Designing a minibinder against a PIN domain-containing protein

How does a small protein grip a surface where acidic and polar side chains surround scattered hydrophobic patches? That is the problem posed by the target, a PIN domain-containing protein from Alphaproteobacteria. The site combines a helical face with loops at both ends of the chain, so a binder has to cover nonpolar surface while finding partners for the polar groups it takes away from water.

The target sequence: MVETIKHYFWDSCVFIAFLNDESHAYDVNSLRTFLNEAEHGLCKIYTSTIVFAEITPNKLKNSKFGKFDDFLKDMNNTIILLDPNVNIMHRAGLLKDIQYRKNGGKRIITTGDAIMIASYLEAIDGFEIPMDAFHTFDKGKSNSIPEGKGVPLIGYNEWFESVPESILVNRIKNIDICEPIHPEPEMF

The starting binder, 66 residues long: MKEDSELSEEEKKLIEILRYLIWGYFKLKKEGASEEDLKIVETLIKITYKELQAFDPNNKKEFKII

Structure prediction before any mutation:
Amino acid sequence: MVETIKHYFWDSCVFIAFLNDESHAYDVNSLRTFLNEAEHGLCKIYTSTIVFAEITPNKLKNSKFGKFDDFLKDMNNTIILLDPNVNIMHRAGLLKDIQYRKNGGKRIITTGDAIMIASYLEAIDGFEIPMDAFHTFDKGKSNSIPEGKGVPLIGYNEWFESVPESILVNRIKNIDICEPIHPEPEMF
Amino acid sequence: MKEDSELSEEEKKLIEILRYLIWGYFKLKKEGASEEDLKIVETLIKITYKELQAFDPNNKKEFKII
């Protein structure tokens, strides 16, 4: 049976896209749908408190909110915040030791992205949250990114060529990492 | 809000109707629907949300489009 209440983890860029109304680049109406659902208890949206380090006022130039905190208050604190704990930080370190490979390219995940992915896993393991998807817009720049600099999160599962198998690797390959496009709901 | 295992079949149906209506509201808005048409859909959302609220006496929140 499909779970009725869905659980989504949002990357910082998703919040930025919504707050700056970047409808020229992204499906902001899907973001409005998700946020209205979350505000009214029809889904759950989670993120890491590292968003406070990533979503600075300089990132919110086109937003009616000068600070991310003001948005959270306007949403009645609906967004569920996860603080990095020791388990999250240890697992983030393991992710940074992975030598990601795709078509001969080599990458190392950024510290911020590693903490986000590790937080997603800890939501499942430590908090027993039935996470449904990791939402992001991070596609990376394949032709301009130097070797060893960041792994695009969209298409993340393609970066495991010749990466040794492990319990952790198999788990992270199977995370549903996608753009937050709200599916058309089924109706009777 | 209740956990998924605590939801009745009636509650699950209302949640799916709400999802459809909220999704439809923003789809219609993107397609340029009139303010009058959007208000009709918003009213349906509010009515359906009120019906769902009857199953949770602790939830007194009014539905507001954001």
């Amino acid at each position: 049976m499909v779970e009725t209440i869905k659980h989504y983890f949002w990357d910082s860029c998703v919040f930025i896209a919504f707050l700056n109304d970047e409808s020229h680049a992204y499906d902001v109406n899907s973001l409005r749908t998700f946020l209205n659902e979350a505000e009214h208890g029809l889904c759950k949206i989670y993120t890491s408190t590292i968003v406070f380090a990533e979503i600075t006022p300089n990132k919110l130039k086109n937003s009616k909110f000068g600070k991310f905190d003001d948005f959270l208050k306007d949403m009645n604190n609906t967004i569920i915040l996860l603080d990095p704990n020791v388990n999250i930080m240890h697992r983030a370190g393991l992710l940074k030791d992975i030598q990601y490979r795709k078509n001969g390219g080599k990458r190392i995940i950024t510290t911020g992205d590693a903490i986000m992915i590790a937080s997603y896993l800890e939501a499942i393991d430590g908090f027993e949250i039935p996470m449904d998807a990791f939402h992001t817009f991070d596609k990376g720049k394949s032709n301009s990114i130097p070797e060893g600099k960041g792994v695009p999160l969209i298409g993340y599962n393609e970066w495991f060529e010749s990466v040794p198998e492990s319990i952790l690797v198999n788990r992270i390959k199977n995370i549903d990492i996608c753009e937050p496009i709200h599916p058309e709901p089924e109706m009777f | 809000m209740k956990e998924d295992s605590e939801l009745s079949e009636e509650e699950k149906k209302l949640i799916e109707i709400l999802r459809y209506l909220i999704w439809g509201y923003f789809k219609l808005k993107k397609e340029g629907a009139s303010e009058e048409d959007l208000k009709i859909v918003e009213t349906l959302i509010k009515i359906t949300y009120k019906e769902l609220q009857a199953f949770d006496p602790n939830n007194k929140k009014e539905f507001k489009i954001i």

Nothing here has been tested at the bench: the structures and all changes in binding are computed predictions. Each candidate is made from the template, meaning the best design so far. Target residues are always identified as such, and all others belong to the binder.

1. Should L7→Y be avoided? Result: No, it boosts predicted binding. In the binder's opening loop, leucine lies against target T4, whereas tyrosine meets target I5. The larger ring may suit that hydrophobic neighbour, even though K12 and I15 lose touch with target T4. This candidate becomes the template.

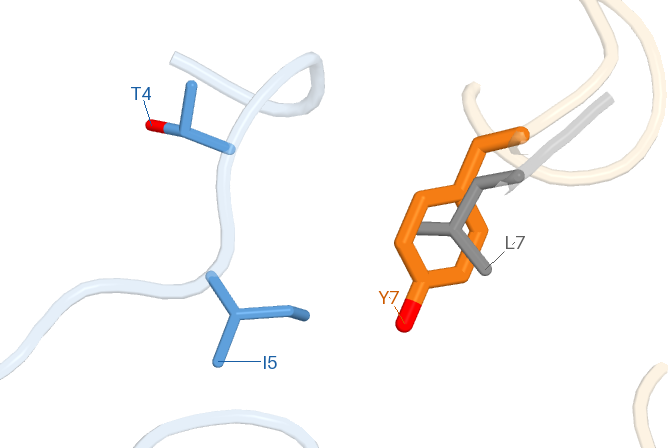
L7→Y beside target T4 and I5, with the old side chain gray, the new one orange and target residues blue. Each close-up shows one of several predicted models, with close polar atoms joined by dashes; the text counts only contacts that most of the models share.

2. Is I17→K likely to harm binding? Result: No, it is predicted to be neutral. The template's isoleucine, in helix 1, has no stable target contact. Lysine reaches target F188 without evident benefit, so the template stays.

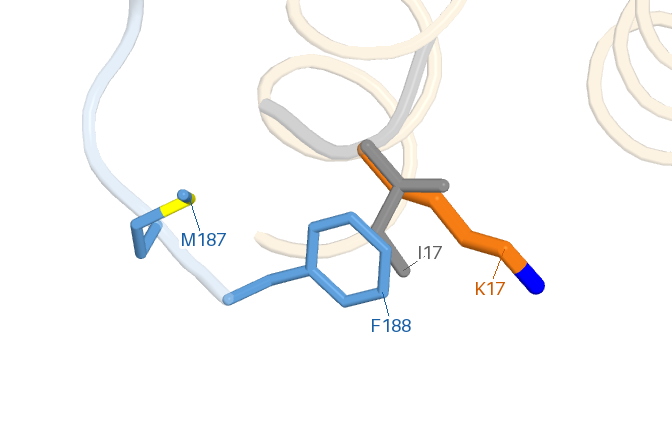
I17→K with target M187 and F188.

3. Does I17→L + K64→E improve the fit to the target? Result: No, modelled binding is about the same. Leucine meets target M187, and F26 gains a backbone hydrogen bond to target N29. In the binder's tail, position 64 loses its backbone hydrogen bond to target H40. These changes may cancel, and neither mutation is kept.

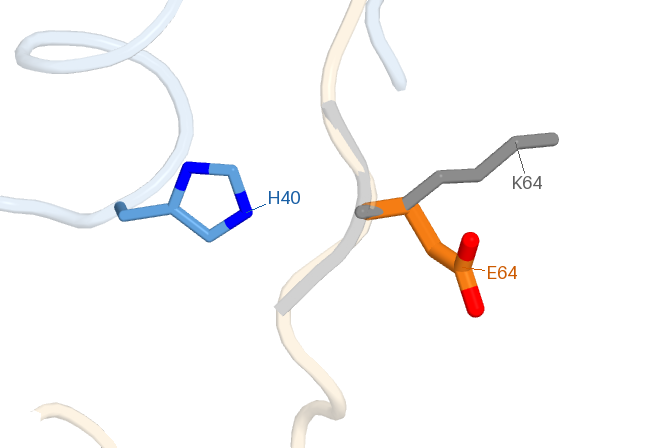
K64→E with target H40.

4. Up, down or flat: where does E16→H take binding? Result: Down, in the prediction. This helix 1 glutamate only grazes the target, while histidine hydrogen-bonds to the backbone of target E186 and contacts target F188. Despite further gains elsewhere, Y7 loses target I5 and R19 loses target P185, which may cost more than the new contacts repay.

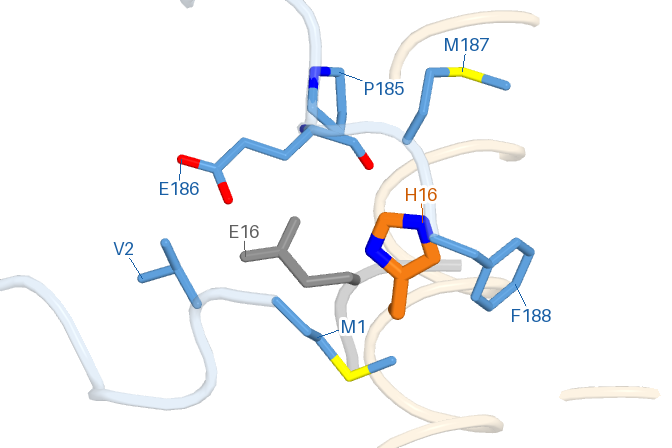
E16→H among target M1, V2 and P185 through F188.

5. So if I introduce Y49→R, does binding go down? Result: Yes, predicted binding drops sharply. Tyrosine in helix 2 rests against target H40. Arginine keeps that contact and adds a hydrogen bond, but K64 loses its backbone bond to the same histidine. An aromatic ring may suit this spot better than a flexible, charged chain.

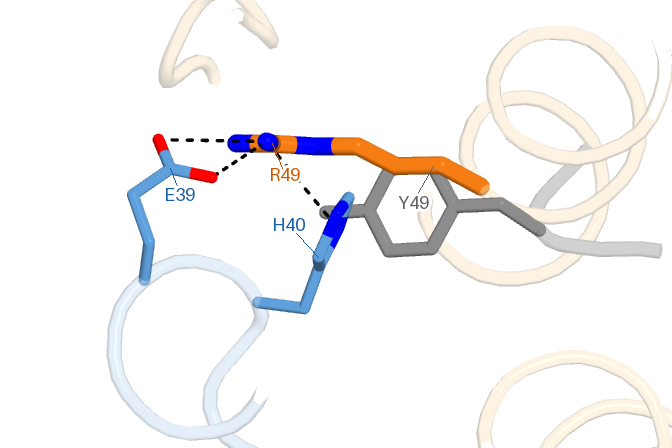
Y49→R with target E39 and H40.

6. Should we steer clear of Y49→W + I65→F? Result: No, computed binding improves. Tryptophan preserves the contact with target H40, perhaps covering it more broadly. In the tail, phenylalanine only skims target N36, as isoleucine does. Neither mutation can be credited alone, and both enter the template.

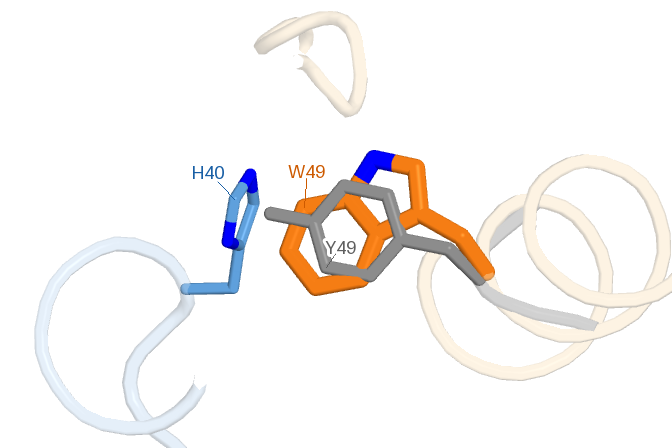
Y49→W with target H40.

7. Is Y7→F + R19→F likely to be harmful? Result: Yes, the prediction is far worse. In the template, Y7 contacts target T4 and I5, while R19 in helix 1 hydrogen-bonds to the backbone of target T4 and L42. A phenylalanine side chain cannot make those bonds. That is a plausible cause, but the candidate cannot be placed reliably on the target, and either mutation may contribute.

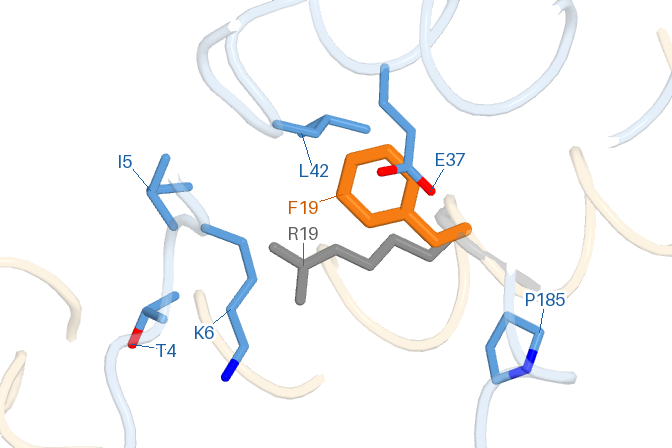
R19→F laid onto the earlier pose, with target T4, I5, K6, E37, L42 and P185.

8. Does F63→L make the interface more complementary? Result: No, modelled binding worsens. This tail phenylalanine sits against target H40, and leucine touches both target E39 and H40. However, the binder shifts and D4 loses its hydrogen bond to the backbone of target T4. The ring may help set the whole binder's position.

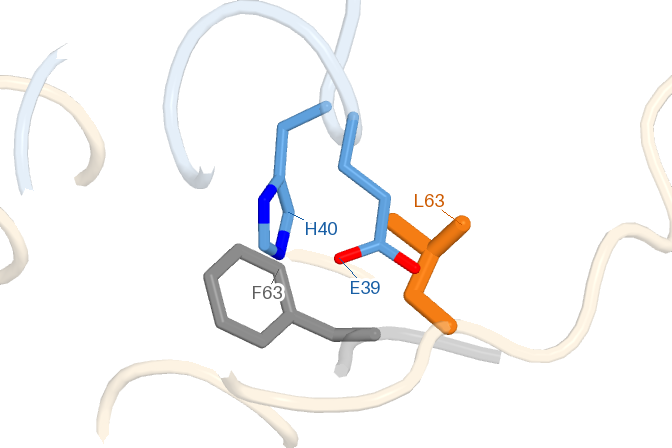
F63→L with target E39 and H40, the old binder laid onto the new pose.

9. Does Y7→L + W49→Y + I66→N send binding up, send it down or leave it flat? Result: Far down, as computed. Leucine gives up target I5, while tyrosine still meets target H40. At the tail's tip, asparagine keeps the backbone hydrogen bond to target N36 and the contact with target M75, but loses isoleucine's packing against target N36 and E39. Reduced nonpolar contact may explain the loss, though the blame cannot be divided.

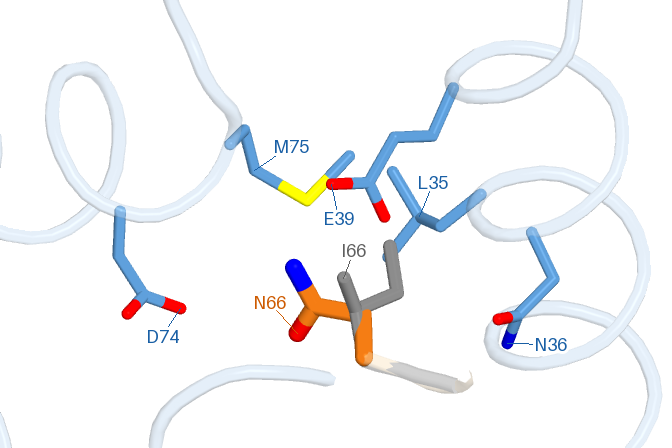
I66→N with target L35, N36, E39, D74 and M75.

10. If I introduce I17→K + L44→A + I45→A, does binding fall? Result: No, it is predicted to rise. Neither position 17 nor the two helix 2 positions holds a stable target contact, before or after. Elsewhere, I22 gains target N36 and F26 loses target T33, which does not clearly explain the improvement. All three mutations join the template.

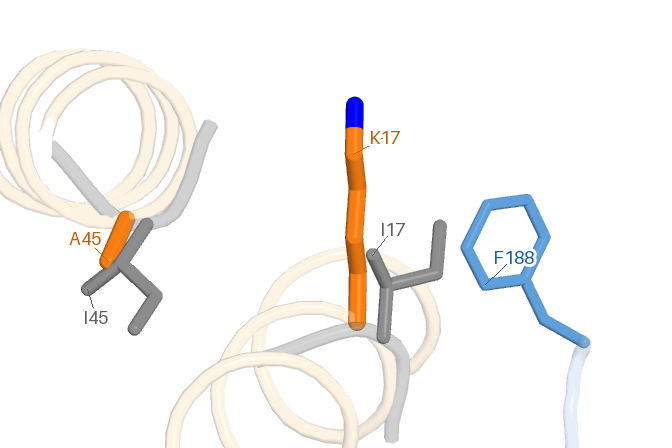
I17→K and I45→A with target F188.

11. Should K17→I + A33→G + I66→N be avoided? Result: Yes, predicted binding falls steeply. Position 17 and loop position 33 remain without stable target contacts. Asparagine hydrogen-bonds to target E39 but gives up isoleucine's packing against target L35, N36, E39 and M75, and K61 loses its salt bridge to target E39. A loosened tail is the natural suspect, although the other mutations may matter.

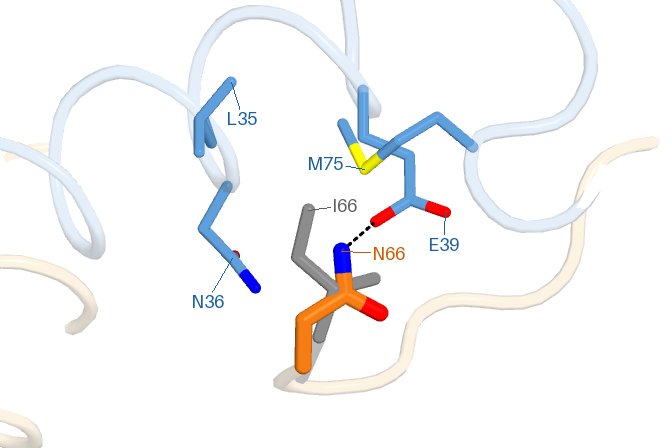
I66→N with target L35, N36, E39 and M75.

12. Is R19→M + I22→A likely to hurt? Result: Yes, binding is expected to weaken. Methionine retains contact with target E37 and P185 but lacks arginine's hydrogen bonds to the target backbone. One helical turn along, alanine loses isoleucine's close fit against target T33 and N36. The binder shifts, suggesting that one or both original side chains hold it in register.

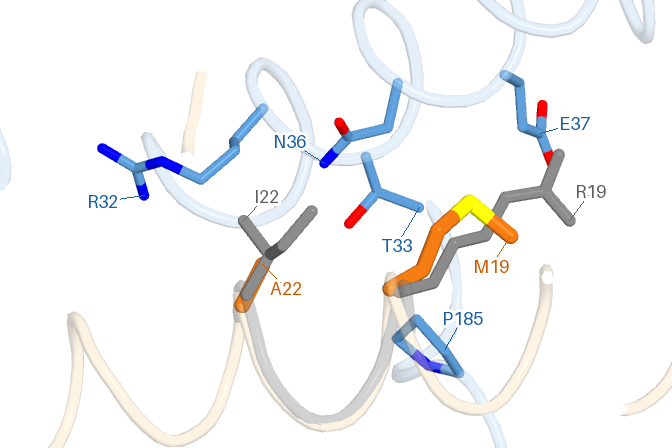
R19→M + I22→A with target R32, T33, N36, E37 and P185, the old binder laid onto the new pose.

13. Does F65→Y improve complementarity? Result: No, modelled binding is much worse. Phenylalanine only brushes target N36, whereas tyrosine settles against target N36 and E39. The added contact does not explain the drop. One possibility is that the hydroxyl sheds water without gaining a hydrogen-bond partner.

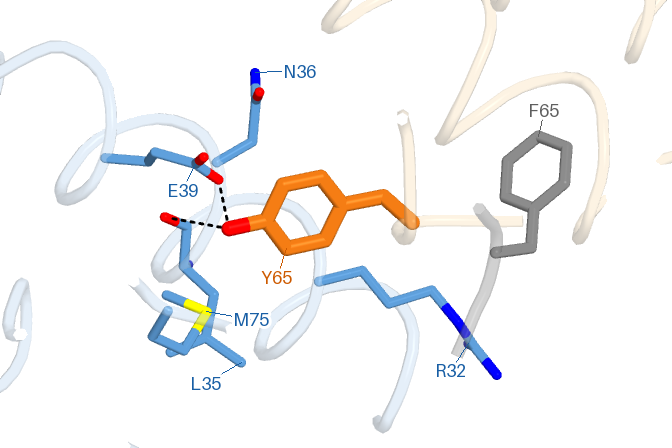
F65→Y with target R32, L35, N36, E39 and M75, the old binder laid onto the new pose.

14. Up, down or flat for L18→T + F26→I + E62→I? Result: Steeply down, by prediction. In the template's helix 1, L18 covers target L42 and F26 lies against target R32 and N36, while E62 in the tail hardly reaches target H40. Smaller helix side chains may weaken the grip, but no trustworthy bound arrangement emerges to show the new contacts.

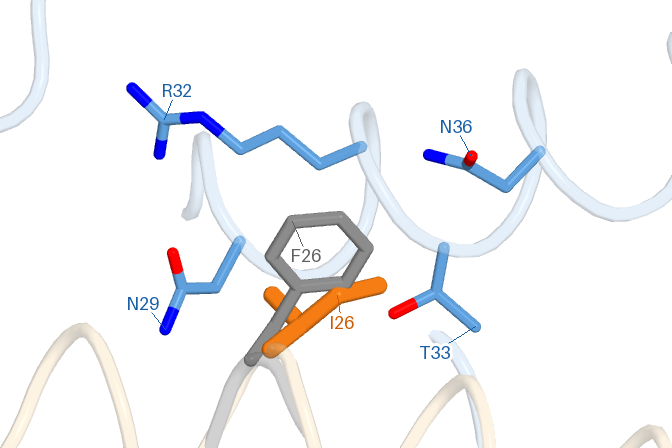
F26→I laid onto the earlier pose, with target N29, R32, T33 and N36.

15. Suppose I introduce I15→V + L18→F + K30→S: does binding go down? Result: Yes, the computed loss is large. Along helix 1, the shorter valine and serine nearly lose target L42 and N29, respectively. Phenylalanine keeps target L42 and adds target H40, but D4 and Y7 let go of target T4. Reshaping this face may unsettle the opening loop.

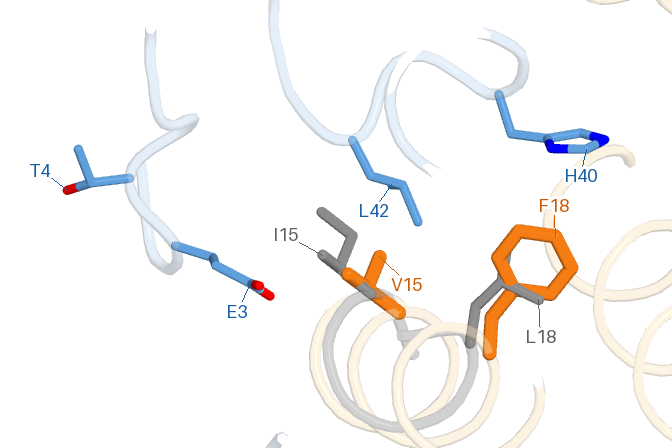
I15→V and L18→F with target E3, T4, H40 and L42.

16. Is K17→Y + F65→W a pair to avoid? Result: Not necessarily; the prediction is neutral. Tyrosine gains target M187, and tryptophan meets target N36 more fully, while I66 loses target L35. Tolerance of tryptophan hints that bulk alone is not tyrosine's problem at position 65. The template is unchanged.

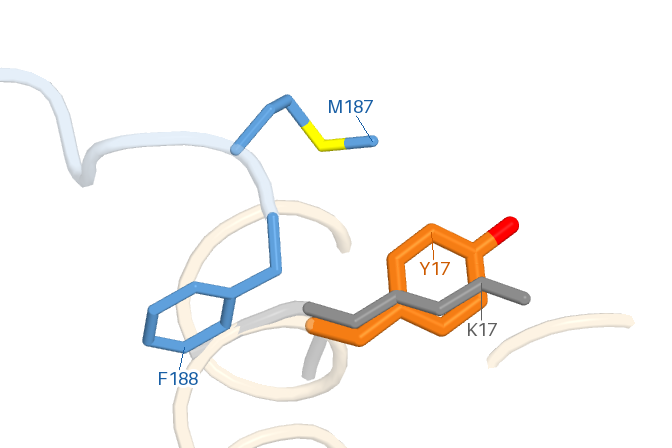
K17→Y with target M187 and F188.

17. Is K61→D likely to damage binding? Result: Yes, weaker binding is expected. This tail lysine forms a salt bridge with target E39 and hydrogen-bonds to its backbone. Aspartate keeps no stable contact, probably because it is shorter and carries the same charge as the glutamate.

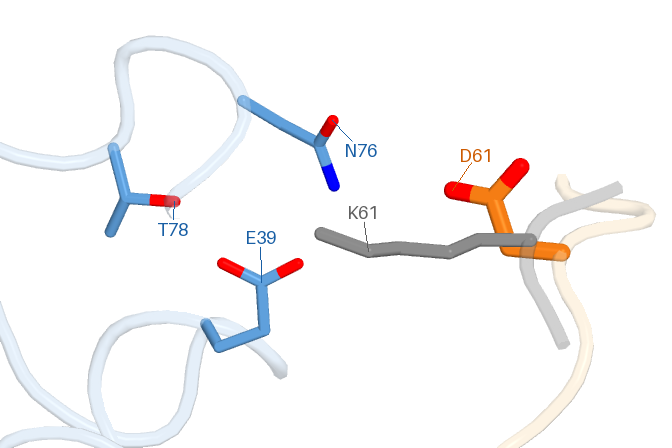
K61→D with target E39, N76 and T78.

18. Does D4→A give a better match to the target? Result: No, predicted binding worsens. Aspartate in the opening loop hydrogen-bonds to the side chain and backbone of target T4. Alanine merely rests against that threonine, and Y7 loses contact with it. The polar bonds appear to secure the loop.

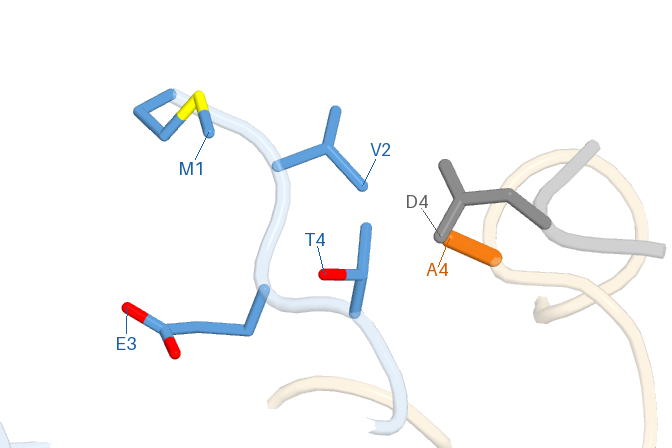
D4→A with target M1, V2, E3 and T4.

The best design is candidate 10, which carries L7→Y + I17→K + L44→A + I45→A + Y49→W + I65→F relative to the start. It is predicted to bind far better than the starting binder, and its interface is modelled with confidence.

Its sequence: MKEDSEYSEEEKKLIEKLRYLIWGYFKLKKEGASEEDLKIVETAAKITWKELQAFDPNNKKEFKFI

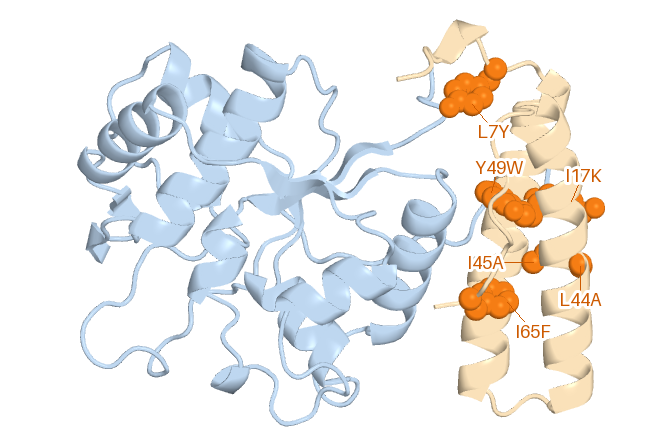
The final complex, with the target pale blue, the binder pale orange and side chains that differ from the start as orange spheres.

What, then, does this target want? The predictions favor specific polar partners: aspartate at binder position 4 for target T4, lysine at 61 for target E39, and probably arginine at 19 for the backbone of target T4 and L42. They favor aromatic rings too, with tyrosine at 7 beside target T4 and I5, and tryptophan at 49 and phenylalanine at 63 against target H40. Helix 1 supplies a largely hydrophobic face through I15, L18, Y20, I22, W23 and F26, while I66 reaches target L35 and M75. Support for that face, and for R19, W49 and I66, comes from modelled contacts or combined mutations, so their individual contributions are less certain.

The predictions argue against alanine at 4, arginine at 49, aspartate at 61 and leucine at 63 and, more tentatively, against asparagine at 66 or trimming the helix 1 face. They also disfavor histidine at 16 and tyrosine at 65, even though both add contacts. On this surface, they favor preserving well-matched hydrogen bonds and nonpolar packing over simply touching more of the target.